Minibinder mutations at the surface of a bacterial deaminase

An arginine on a strand of the target stands out at this site, with acidic side chains of the binder gathered around it. Beside it lies a largely hydrophobic patch of helix and strand, bordered by more arginines. The target is diaminohydroxyphosphoribosylaminopyrimidine deaminase from Pseudomonadota, possibly a single domain of it, and the binder is a 68-residue minibinder. Nothing here is measured: all structures and effects on binding are computed predictions.

Target sequence: MPLTTRHSGFDHSDKVFMSLALAQGRRALPACLPNPPVGCVIVREGRVVASGFTQAPGHHHAEAMALSQLEGGLDDLTAYVTLEPCSFAGRTPSCARALVGAGIARVHVAMLDPDPRNAGAGIEILRQAGIEVTLGLLQDEARRDLQGYLLEGA

Starting binder sequence: KLLKKFEEYLKGMPPLIALMNTIVDLDESGKASEEDFDELLEIKQKNPKGDFSKDSLEKVLKIIRENQ

In silico complex, binder last:
């Protein structure tokens, strides 16, 4: 199959799941500050099985919160994340590496993290681990929700 | 039928996850309005495991009944 066909369009259902992830991110405010209000949903067989949003500083990121709701042994999981998962292991484990460790099969990312310390590195971690990653699903909506928090928190 | 599915979700998953899957079901039905989805997406809980307030639950149930 041509690579462009696999990347050229998003299903209506993918848009619905990313809309749910955006709604989760909006729940993070204001407690998440200065961290950005990121949302995450994890889907299996067309239904949501876990969700998360950025917790207060020192607590879970959106992906970690969602992963904490999963029991082991599930396969064919798709994650929808509103901002590129972090690649850095600062005080908390890297979210990109946590998604790898959980065996997530696919990740849809709404928007790239403009922080030059990440800026594609999170996506690269996922892809090097064999995870199918897309970028741009509901990007404009995610930018509207996240843009102001990414510049102020840096 | 949507109401029964929502009740089944509530038995097997956290209330917020049950709501999200009901939104998926409503979208697949094609019957719910944009305003219905906006209202459902704004229903608030402090965490995904928290129960709905009485007002929030009634809003969800009303939208389900009107669209099944």
């Amino acid at each position: 199959m041509p690579l462009t066909t696999r990347h050229s369009g998003f299903d209506h259902s993918d848009k619905v799941f990313m809309s749910l992830a955006l709604a989760q991110g909006r729940r993070a405010l204001p407690a998440c500050l200065p961290n950005p209000p990121v949302g995450c949903v994890i889907v299996r067989e067309g239904r949501v099985v876990a969700s998360g949003f950025t917790q207060a500083p020192g607590h879970h990121h959106a992906e970690a919160m969602a992963l904490s709701q999963l029991e082991g042994g599930l396969d064919d999981l798709t994650a929808y994340v509103t901002l590129e998962p972090c690649s850095f292991a600062g005080r908390t484990p890297s979210c990109a590496r946590a998604l790898v460790g959980a065996g997530i099969a696919r990740v849809h990312v709404a928007m790239l993290d403009p922080d030059p310390r990440n800026a594609g590195a999170g996506i690269e971690i996922l892809r090097q681990a064999g995870i199918e990653v897309t970028l741009g699903l509901l990007q404009d909506e995610a930018r509207r929700d996240l843009q102001g928090y990414l510049l102020e928190g840096a | 039928k949507l109401l029964k599915k929502f009740e089944e979700y509530l038995k097997g998953m956290p209330p917020l996850i049950a709501l999200m899957n009901t939104i998926v079901d409503l979208d697949e039905s094609g019957k719910a309005s944009e305003e219905d989805f906006d209202e459902l997406l704004e229903i608030k809980q402090k965490n995904p495991k928290g129960d709905f307030s009485k007002d929030s639950l009634e809003k969800v149930l009303k939208i389900i009944r009107e669209n099944q």

The binder's second helix provides most of the starting interface, facing target Phe17, Leu20, Val48 and the strand arginine, Arg47. Its third helix reaches target Arg27. Each variant is made from the current lead, initially the starting design. Target residues are labelled as such, and all others belong to the binder.

Leu16Val/Ile17Tyr alters the second helix, where Leu16 rests against target Arg27 and Ile17 against target Val48 and Ala50. Of the current lead and this variant, the lead is by far the better predicted binder. The variant cannot be placed reliably on the target, so a poor fit of the bulky tyrosine against the strand is only a possibility.

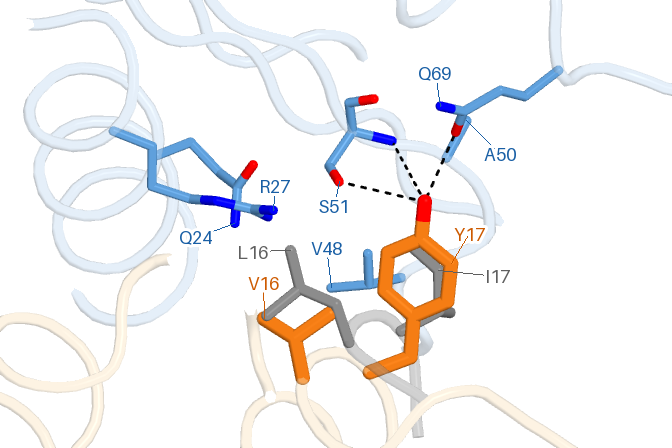
Leu16Val/Ile17Tyr near target Arg27, Val48 and Ala50, with old side chains gray, new ones orange and target residues blue. Here and below, any dashes link polar atoms that lie close in one sampled model; the text counts only contacts that most of the models share.

Lys5Arg/Met20Glu/Gln45Ala changes each helix. Lys5 lies near the like charge of target Arg47, Met20 sits against target Leu20, Gln24 and Val48, and Gln45 grazes target Arg27. This variant is predicted to bind far more weakly than the current lead. Arg5 retains the repulsive pairing, Ala45 stays peripheral, and Glu20 loses target Gln24. A carboxylate among hydrophobic residues probably costs more than is gained by Lys44, which now hydrogen bonds to the backbone of target Leu20.

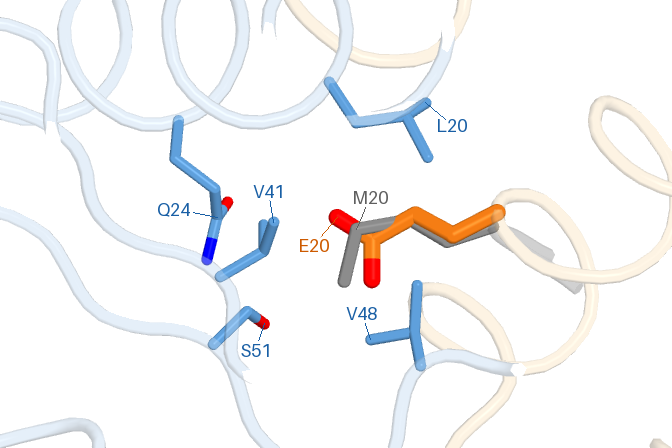
Met20Glu among target Leu20, Gln24 and Val48.

In Tyr9Asp/Glu28Trp/Leu41Asp, the original Tyr9 on the first helix brushes target Arg47, Glu28 on the second forms a salt bridge with it, and Leu41 on the third skims target Leu20 and Ala23. With these mutations in place, modelled engagement is far worse than with the current lead. Asp9 pairs with target Arg47, but Trp28 only grazes target Ser13 and Asp41 has no lasting contact. The new salt bridge apparently cannot offset these losses.

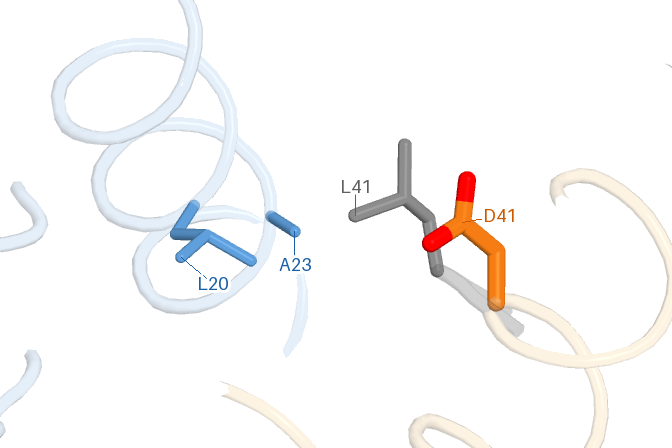
Leu41Asp opposite target Leu20 and Ala23.

Leu16Tyr/Met20Phe/Lys44Trp introduces aromatic rings where Leu16 meets target Arg27, Met20 meets target Leu20, Gln24 and Val48, and third-helix Lys44 just reaches target Arg27. The variant is expected to engage the target much less strongly than the current lead. It docks differently, with Tyr16 on target Leu20 and Phe20 displaced toward target Phe10, His12, Val16 and Phe17. The rings may be too large for the original arrangement.

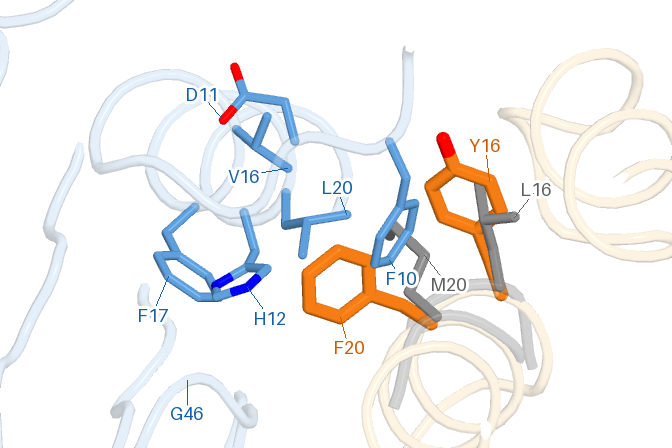
Leu16Tyr/Met20Phe near target Phe10, Phe17 and Leu20, with the old binder laid onto the new pose.

Met20Tyr/Ile43Gln replaces the same central methionine along with Ile43, whose backbone hydrogen bonds to target Arg27 from the third helix. The prediction classes this pair as strongly affinity-reducing relative to the current lead. The binder again docks differently, with Tyr20 against target Val16, Phe17 and Leu20, and Gln43 out of steady contact. Both rings tried at position 20 leave target Val48, suggesting that a slender, flexible chain fits better there.

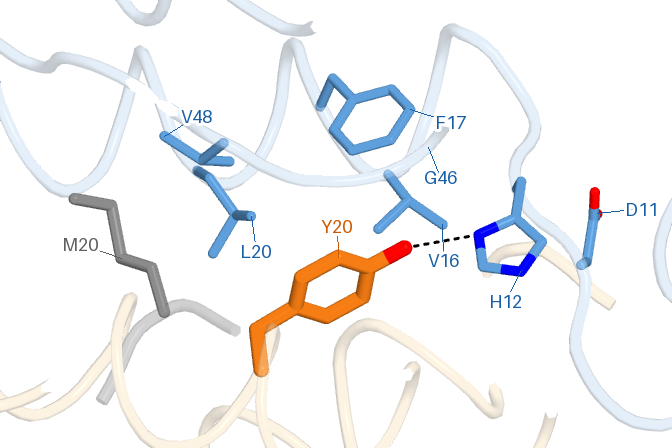
Met20Tyr beside target Val16, Phe17 and Leu20.

Lys44Trp/Gln45Asp changes neighbours on the third helix, each in slight contact with target Arg27. Between this variant and the current lead, the prediction favors the lead by a wide margin. Trp44 covers target Leu20, Ala23 and Gln24, Asp45 forms a salt bridge with target Arg26, and the Pro48 backbone gains a hydrogen bond to target Arg27. These contacts look favorable and do not explain the result.

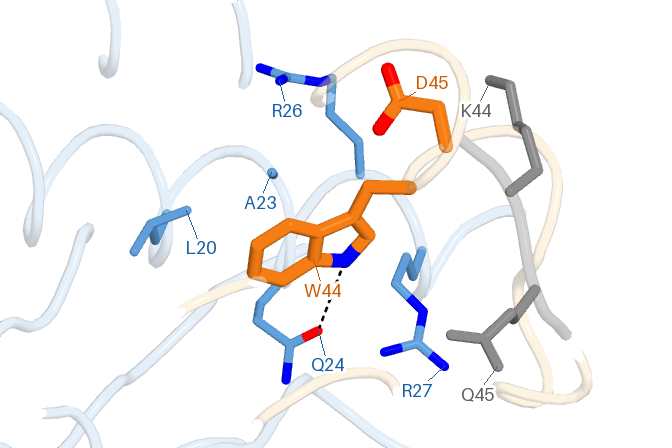
Lys44Trp/Gln45Asp near target Ala23, Arg26 and Arg27, with the old binder laid onto the new pose.

Val24Gly/Gln45Arg/Pro48Asp removes a second-helix valine nestled against target Phe17 and Arg47. Gln45 grazes target Arg27, and loop residue Pro48 has no regular partner. Computed binding is far weaker than that of the current lead, and no dependable complex emerges. Glycine plausibly removes hydrophobic contact and loosens the helix, although its effect is not isolated.

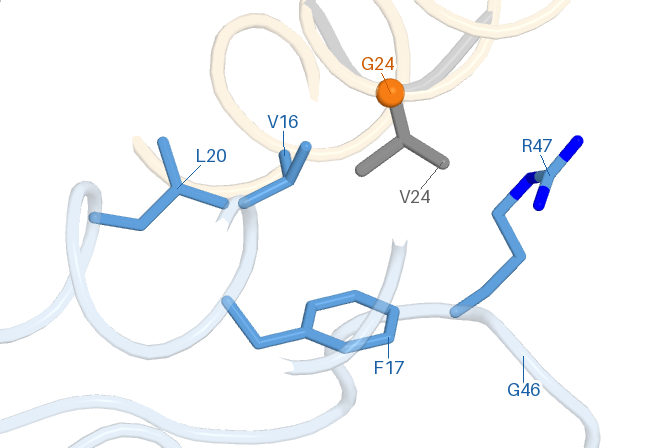
Val24Gly near target Phe17 and Arg47, with the variant laid onto the earlier design's pose.

Gln45Lys/Asp51Leu replaces the glutamine at the fringe of target Arg27 and a loop aspartate with no lasting target contact. With this pair in place, predicted engagement is worse than with the current lead. Lys45 lies against target Arg26, while Leu51 remains uninvolved. Adding positive charge beside the target's arginines may be unfavorable.

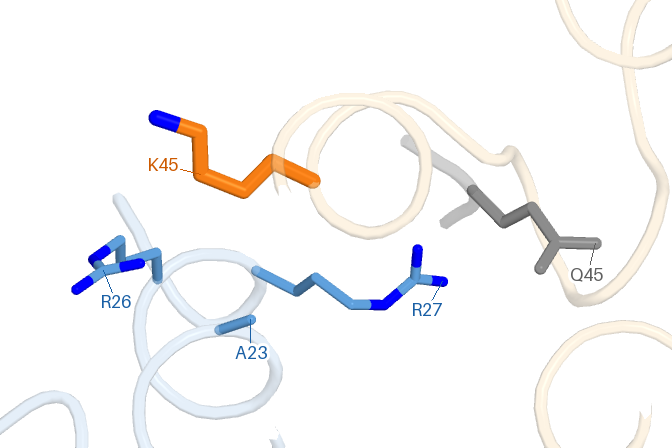
Gln45Lys near target Arg26 and Arg27, with the old binder laid onto the new pose.

Val24Ile/Asp27Tyr/Glu28Gln falls within the second helix. Val24 contacts target Phe17 and Arg47, Asp27 hydrogen bonds to target His12 and touches target Val16, and Glu28 pairs with target Arg47. The variant is modelled to engage the target much less strongly than the current lead. Its placement is uncertain, but glutamine cannot keep the salt bridge, and the larger side chains may crowd the interface.

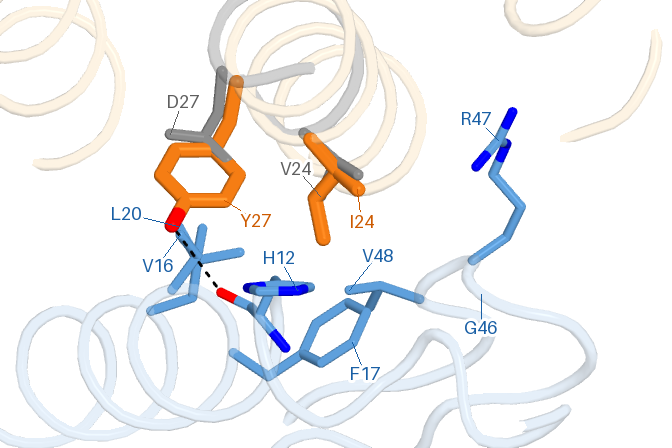
Val24Ile/Asp27Tyr near target His12, Val16, Phe17 and Arg47.

Ile23Trp/Val24Tyr/Pro48Gln enlarges Ile23, which leans on target Leu20, and Val24, which meets target Phe17 and Arg47, and also replaces the unengaged loop proline. Of the two designs, the current lead is much the better predicted binder. No reliable binding geometry is found, perhaps because adjacent large rings hold the second helix off the surface.

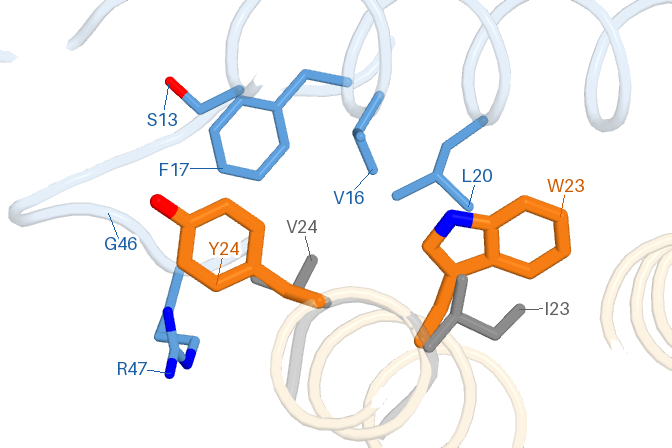
Ile23Trp/Val24Tyr near target Phe17, Leu20 and Arg47, with the variant laid onto the earlier design's pose.

Lys5Arg/Tyr9Ile is confined to the first helix, where Lys5 sits near target Arg47 and Tyr9 lightly touches it. This binder is expected to bind far more weakly than the current lead. It has no well-defined position on the target, and the marginal original contacts do not account for so large a loss.

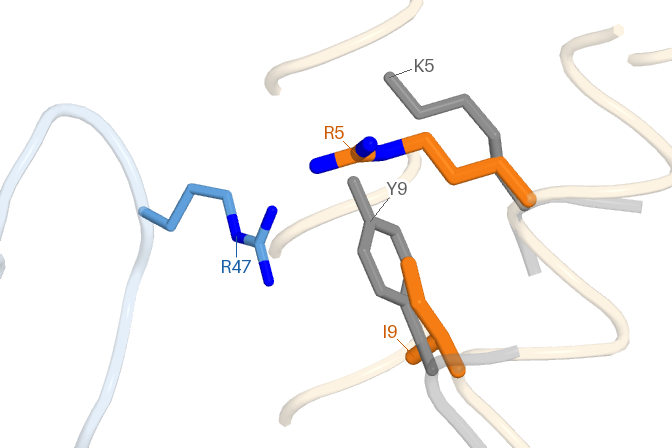
Lys5Arg/Tyr9Ile beside target Arg47.

Tyr9Asp/Asn21Arg/Asp27Asn replaces Tyr9 at the edge of target Arg47, Asp27 at target His12 and Val16, and second-helix Asn21, which lies along target Arg47 and hydrogen bonds to the backbone of target Val48. With these mutations, computed engagement is far poorer than with the current lead, and the complex is uncertain. Arg21 would probably forfeit the short-range hydrogen bond and repel target Arg47.

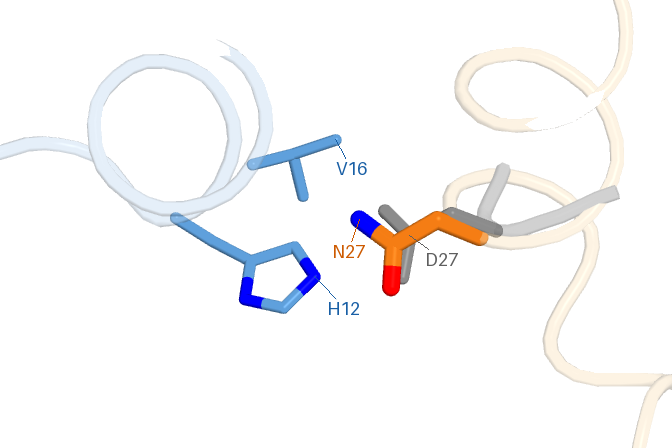
Asp27Asn near target His12 and Val16, with the variant laid onto the earlier design's pose.

Lys44Ile/Gln45Gly changes the third-helix neighbours that only skim target Arg27. The variant is predicted to engage the target more strongly than the current lead, and both mutations are carried forward. Ile44 settles against target Ala23, Gly45 makes a backbone-to-backbone hydrogen bond with target Arg27, and the Pro48 backbone also bonds to that arginine. Isoleucine likely suits the small nonpolar alanine while glycine allows a closer approach, though neither is tested alone.

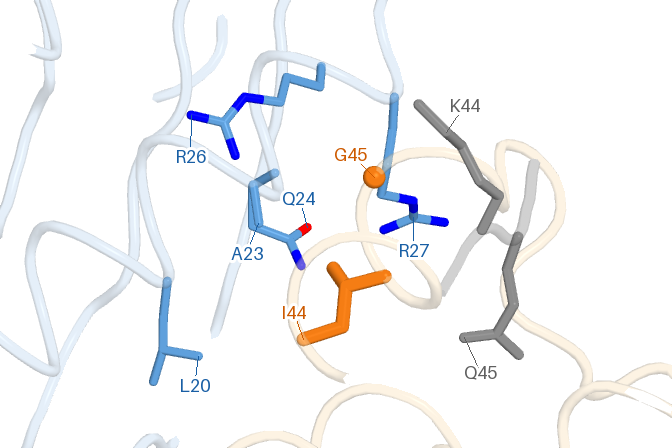
Lys44Ile/Gln45Gly near target Ala23 and Arg27, with the old binder laid onto the new pose.

Met20Gln/Ile23Leu/Ile44Val alters the new lead where Met20 meets target Leu20, Gln24 and Val48, Ile23 meets target Leu20, and Ile44 meets target Ala23. The set is classed as strongly affinity-reducing in the prediction. Gln20 adds hydrogen bonds to target Gln24 and Ser51, and Val44 keeps target Ala23, but Leu23 scarcely reaches target Leu20. The polar bonds seem a poor exchange for close hydrophobic contact.

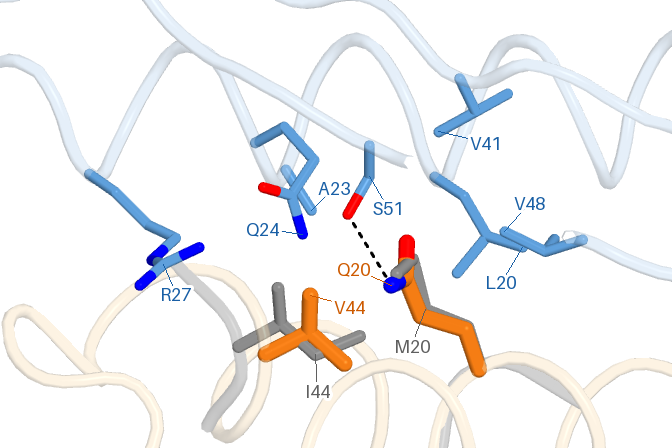
Met20Gln/Ile44Val among target Leu20, Ala23, Gln24 and Ser51.

Val24Asp/Asn47Tyr replaces the valine against target Phe17 and Arg47, and a loop asparagine whose backbone hydrogen bonds to target Arg27. Of this variant and the current lead, the better modelled binder is the lead, by a long way. The variant finds no convincing placement. Burying a carboxylate against target Phe17 may outweigh any attraction to the nearby arginine.

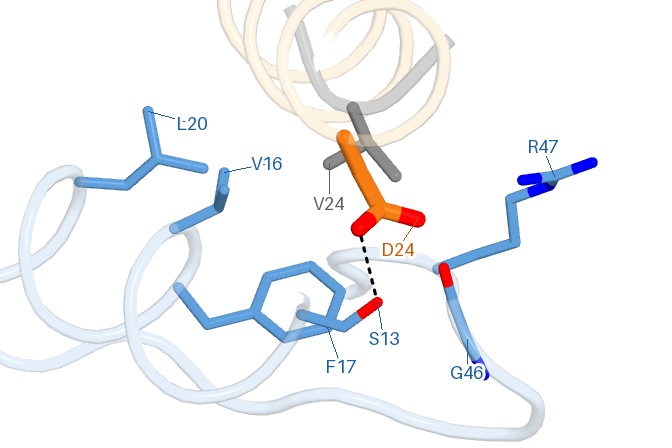
Val24Asp near target Phe17, Leu20 and Arg47.

Val24Glu/Glu28Tyr/Gly45Leu changes that same valine, the glutamate paired with target Arg47, and the glycine bonded to the backbone of target Arg27. Predicted binding is much weaker than that of the current lead. Glu24 stays by target Phe17 and hydrogen bonds to target Ser13, while Tyr28 disengages. Leu45 touches target Arg26 and Arg27 without the backbone bond, and Leu16 and Leu41 lose target Arg27 and Leu20, respectively. The missing salt bridge and backbone bond may both contribute.

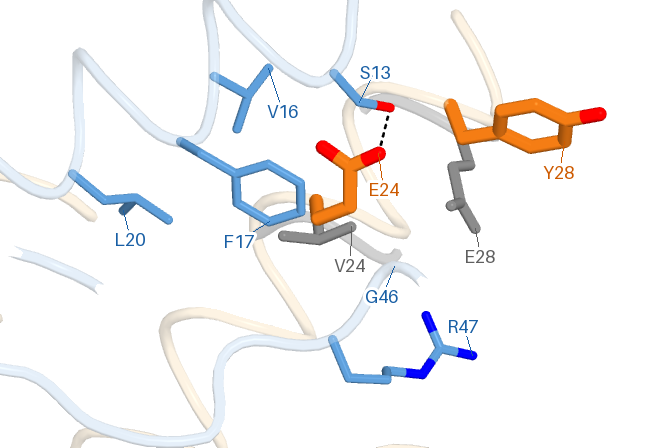
Val24Glu/Glu28Tyr near target Ser13, Phe17 and Arg47.

In Ile17Phe/Pro48Ala/Lys49Arg, the original Ile17 rests on target Val48, while in the loop the Pro48 backbone bonds to target Arg27 and Lys49 brushes it. With these mutations, the target is expected to be engaged far worse than by the current lead. Phe17 spreads over target Val48, Ala50 and Ser51, but the binder shifts. Met20 loses target Gln24 and Val48, and Ala48 lacks the loop hydrogen bond. As suspected for tyrosine, a ring at position 17 may displace the helix.

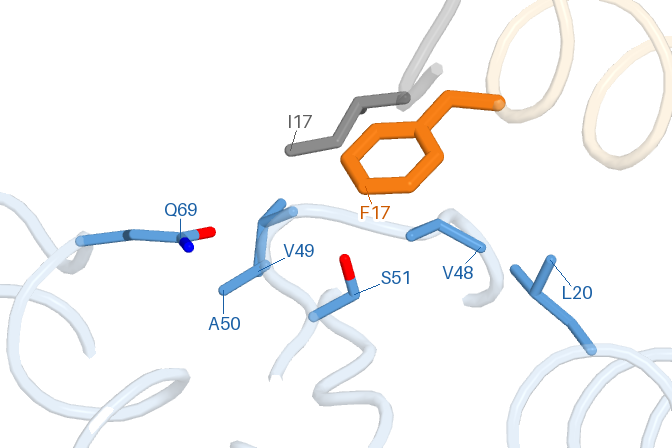
Ile17Phe beside target Val48, Ala50 and Ser51.

Lys5Ala/Asn47Tyr/Gly50Lys removes the positive charge near target Arg47 and changes loop residues at target Arg27, which Asn47 bonds through its backbone and Gly50 grazes. The computed classification is strongly affinity-reducing against the current lead. Tyr47 keeps the backbone bond, and Ala5 and Lys50 make no lasting contact. Val24 and Glu28 both lose target Arg47, so indirect changes appear to outweigh any relief from repulsion.

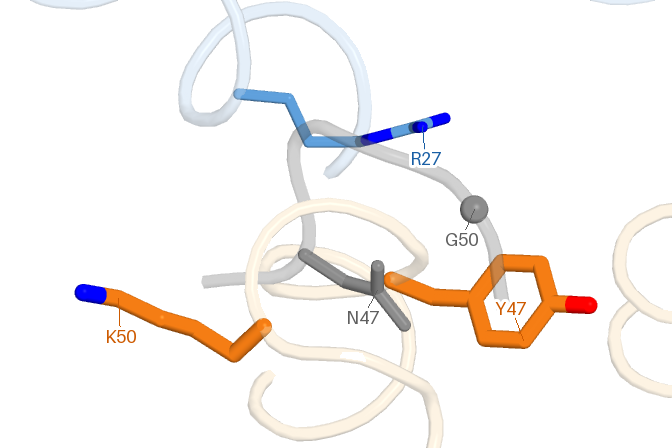
Asn47Tyr/Gly50Lys beside target Arg27.

Leu16Ile/Ile17Leu/Asp27His alters the second helix, where Leu16 meets target Arg27, Ile17 meets target Val48, and Asp27 hydrogen bonds to target His12 and touches target Val16. The variant is modelled to engage the target more strongly than the current lead, and all three mutations are kept. Ile16 retains its partner, and Leu17 extends to target Val49. His27 lies against target His12 and Val16 without the hydrogen bond. Leucine's reach along the strand and histidine's flat ring may help, but their shares cannot be separated.

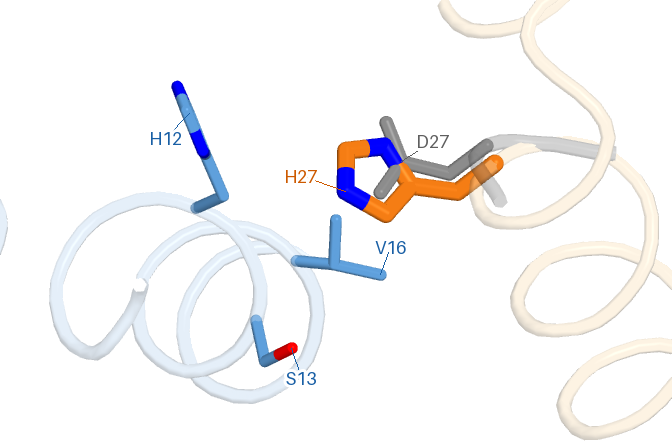
Asp27His near target His12, Ser13 and Val16.

The best design overall is Leu16Ile/Ile17Leu/Asp27His/Lys44Ile/Gln45Gly, which is predicted to bind far better than the starting design.

Final binder sequence: KLLKKFEEYLKGMPPILALMNTIVDLHESGKASEEDFDELLEIIGKNPKGDFSKDSLEKVLKIIRENQ

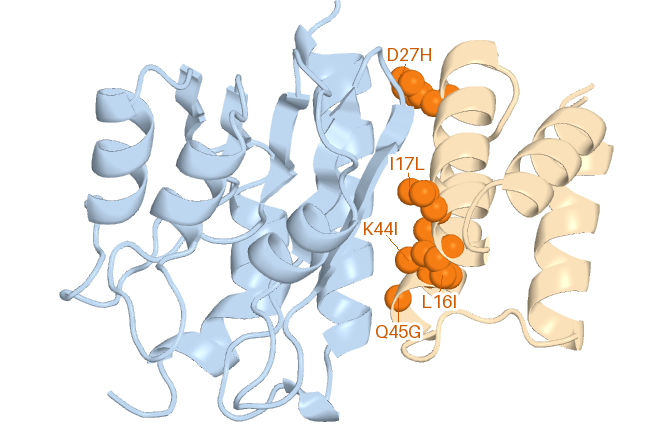
The whole final complex, with the target pale blue, the binder pale orange and side chains that differ from the start as orange spheres.

The predictions favor a second helix with an aliphatic face: Ile16 at target Arg27, Leu17 at target Val48 and Val49, flexible Met20 between target Leu20 and Val48, Ile23 at target Leu20, and compact Val24 at target Phe17. Around this face they favor Asn21 bonded to the backbone of target Val48, acidic Asp25 and Glu28 paired with target Arg47, and His27 against target His12 and Val16. On the third helix they favor hydrophobic Leu41 and Ile44 at target Leu20 and Ala23, followed by Gly45, which joins Asn47 and Pro48 in offering backbone hydrogen bonds to target Arg27.

Since every variant combines mutations, these preferences are inferences. The predictions disfavor designs with aromatic rings at positions 17, 20, 23 or 44, polar or charged replacements for Met20, any of the tested substitutes for Val24, or loss of the Glu28 salt bridge. They favor side chains of modest size that preserve the fit of the second helix over larger ones that merely touch more of the target.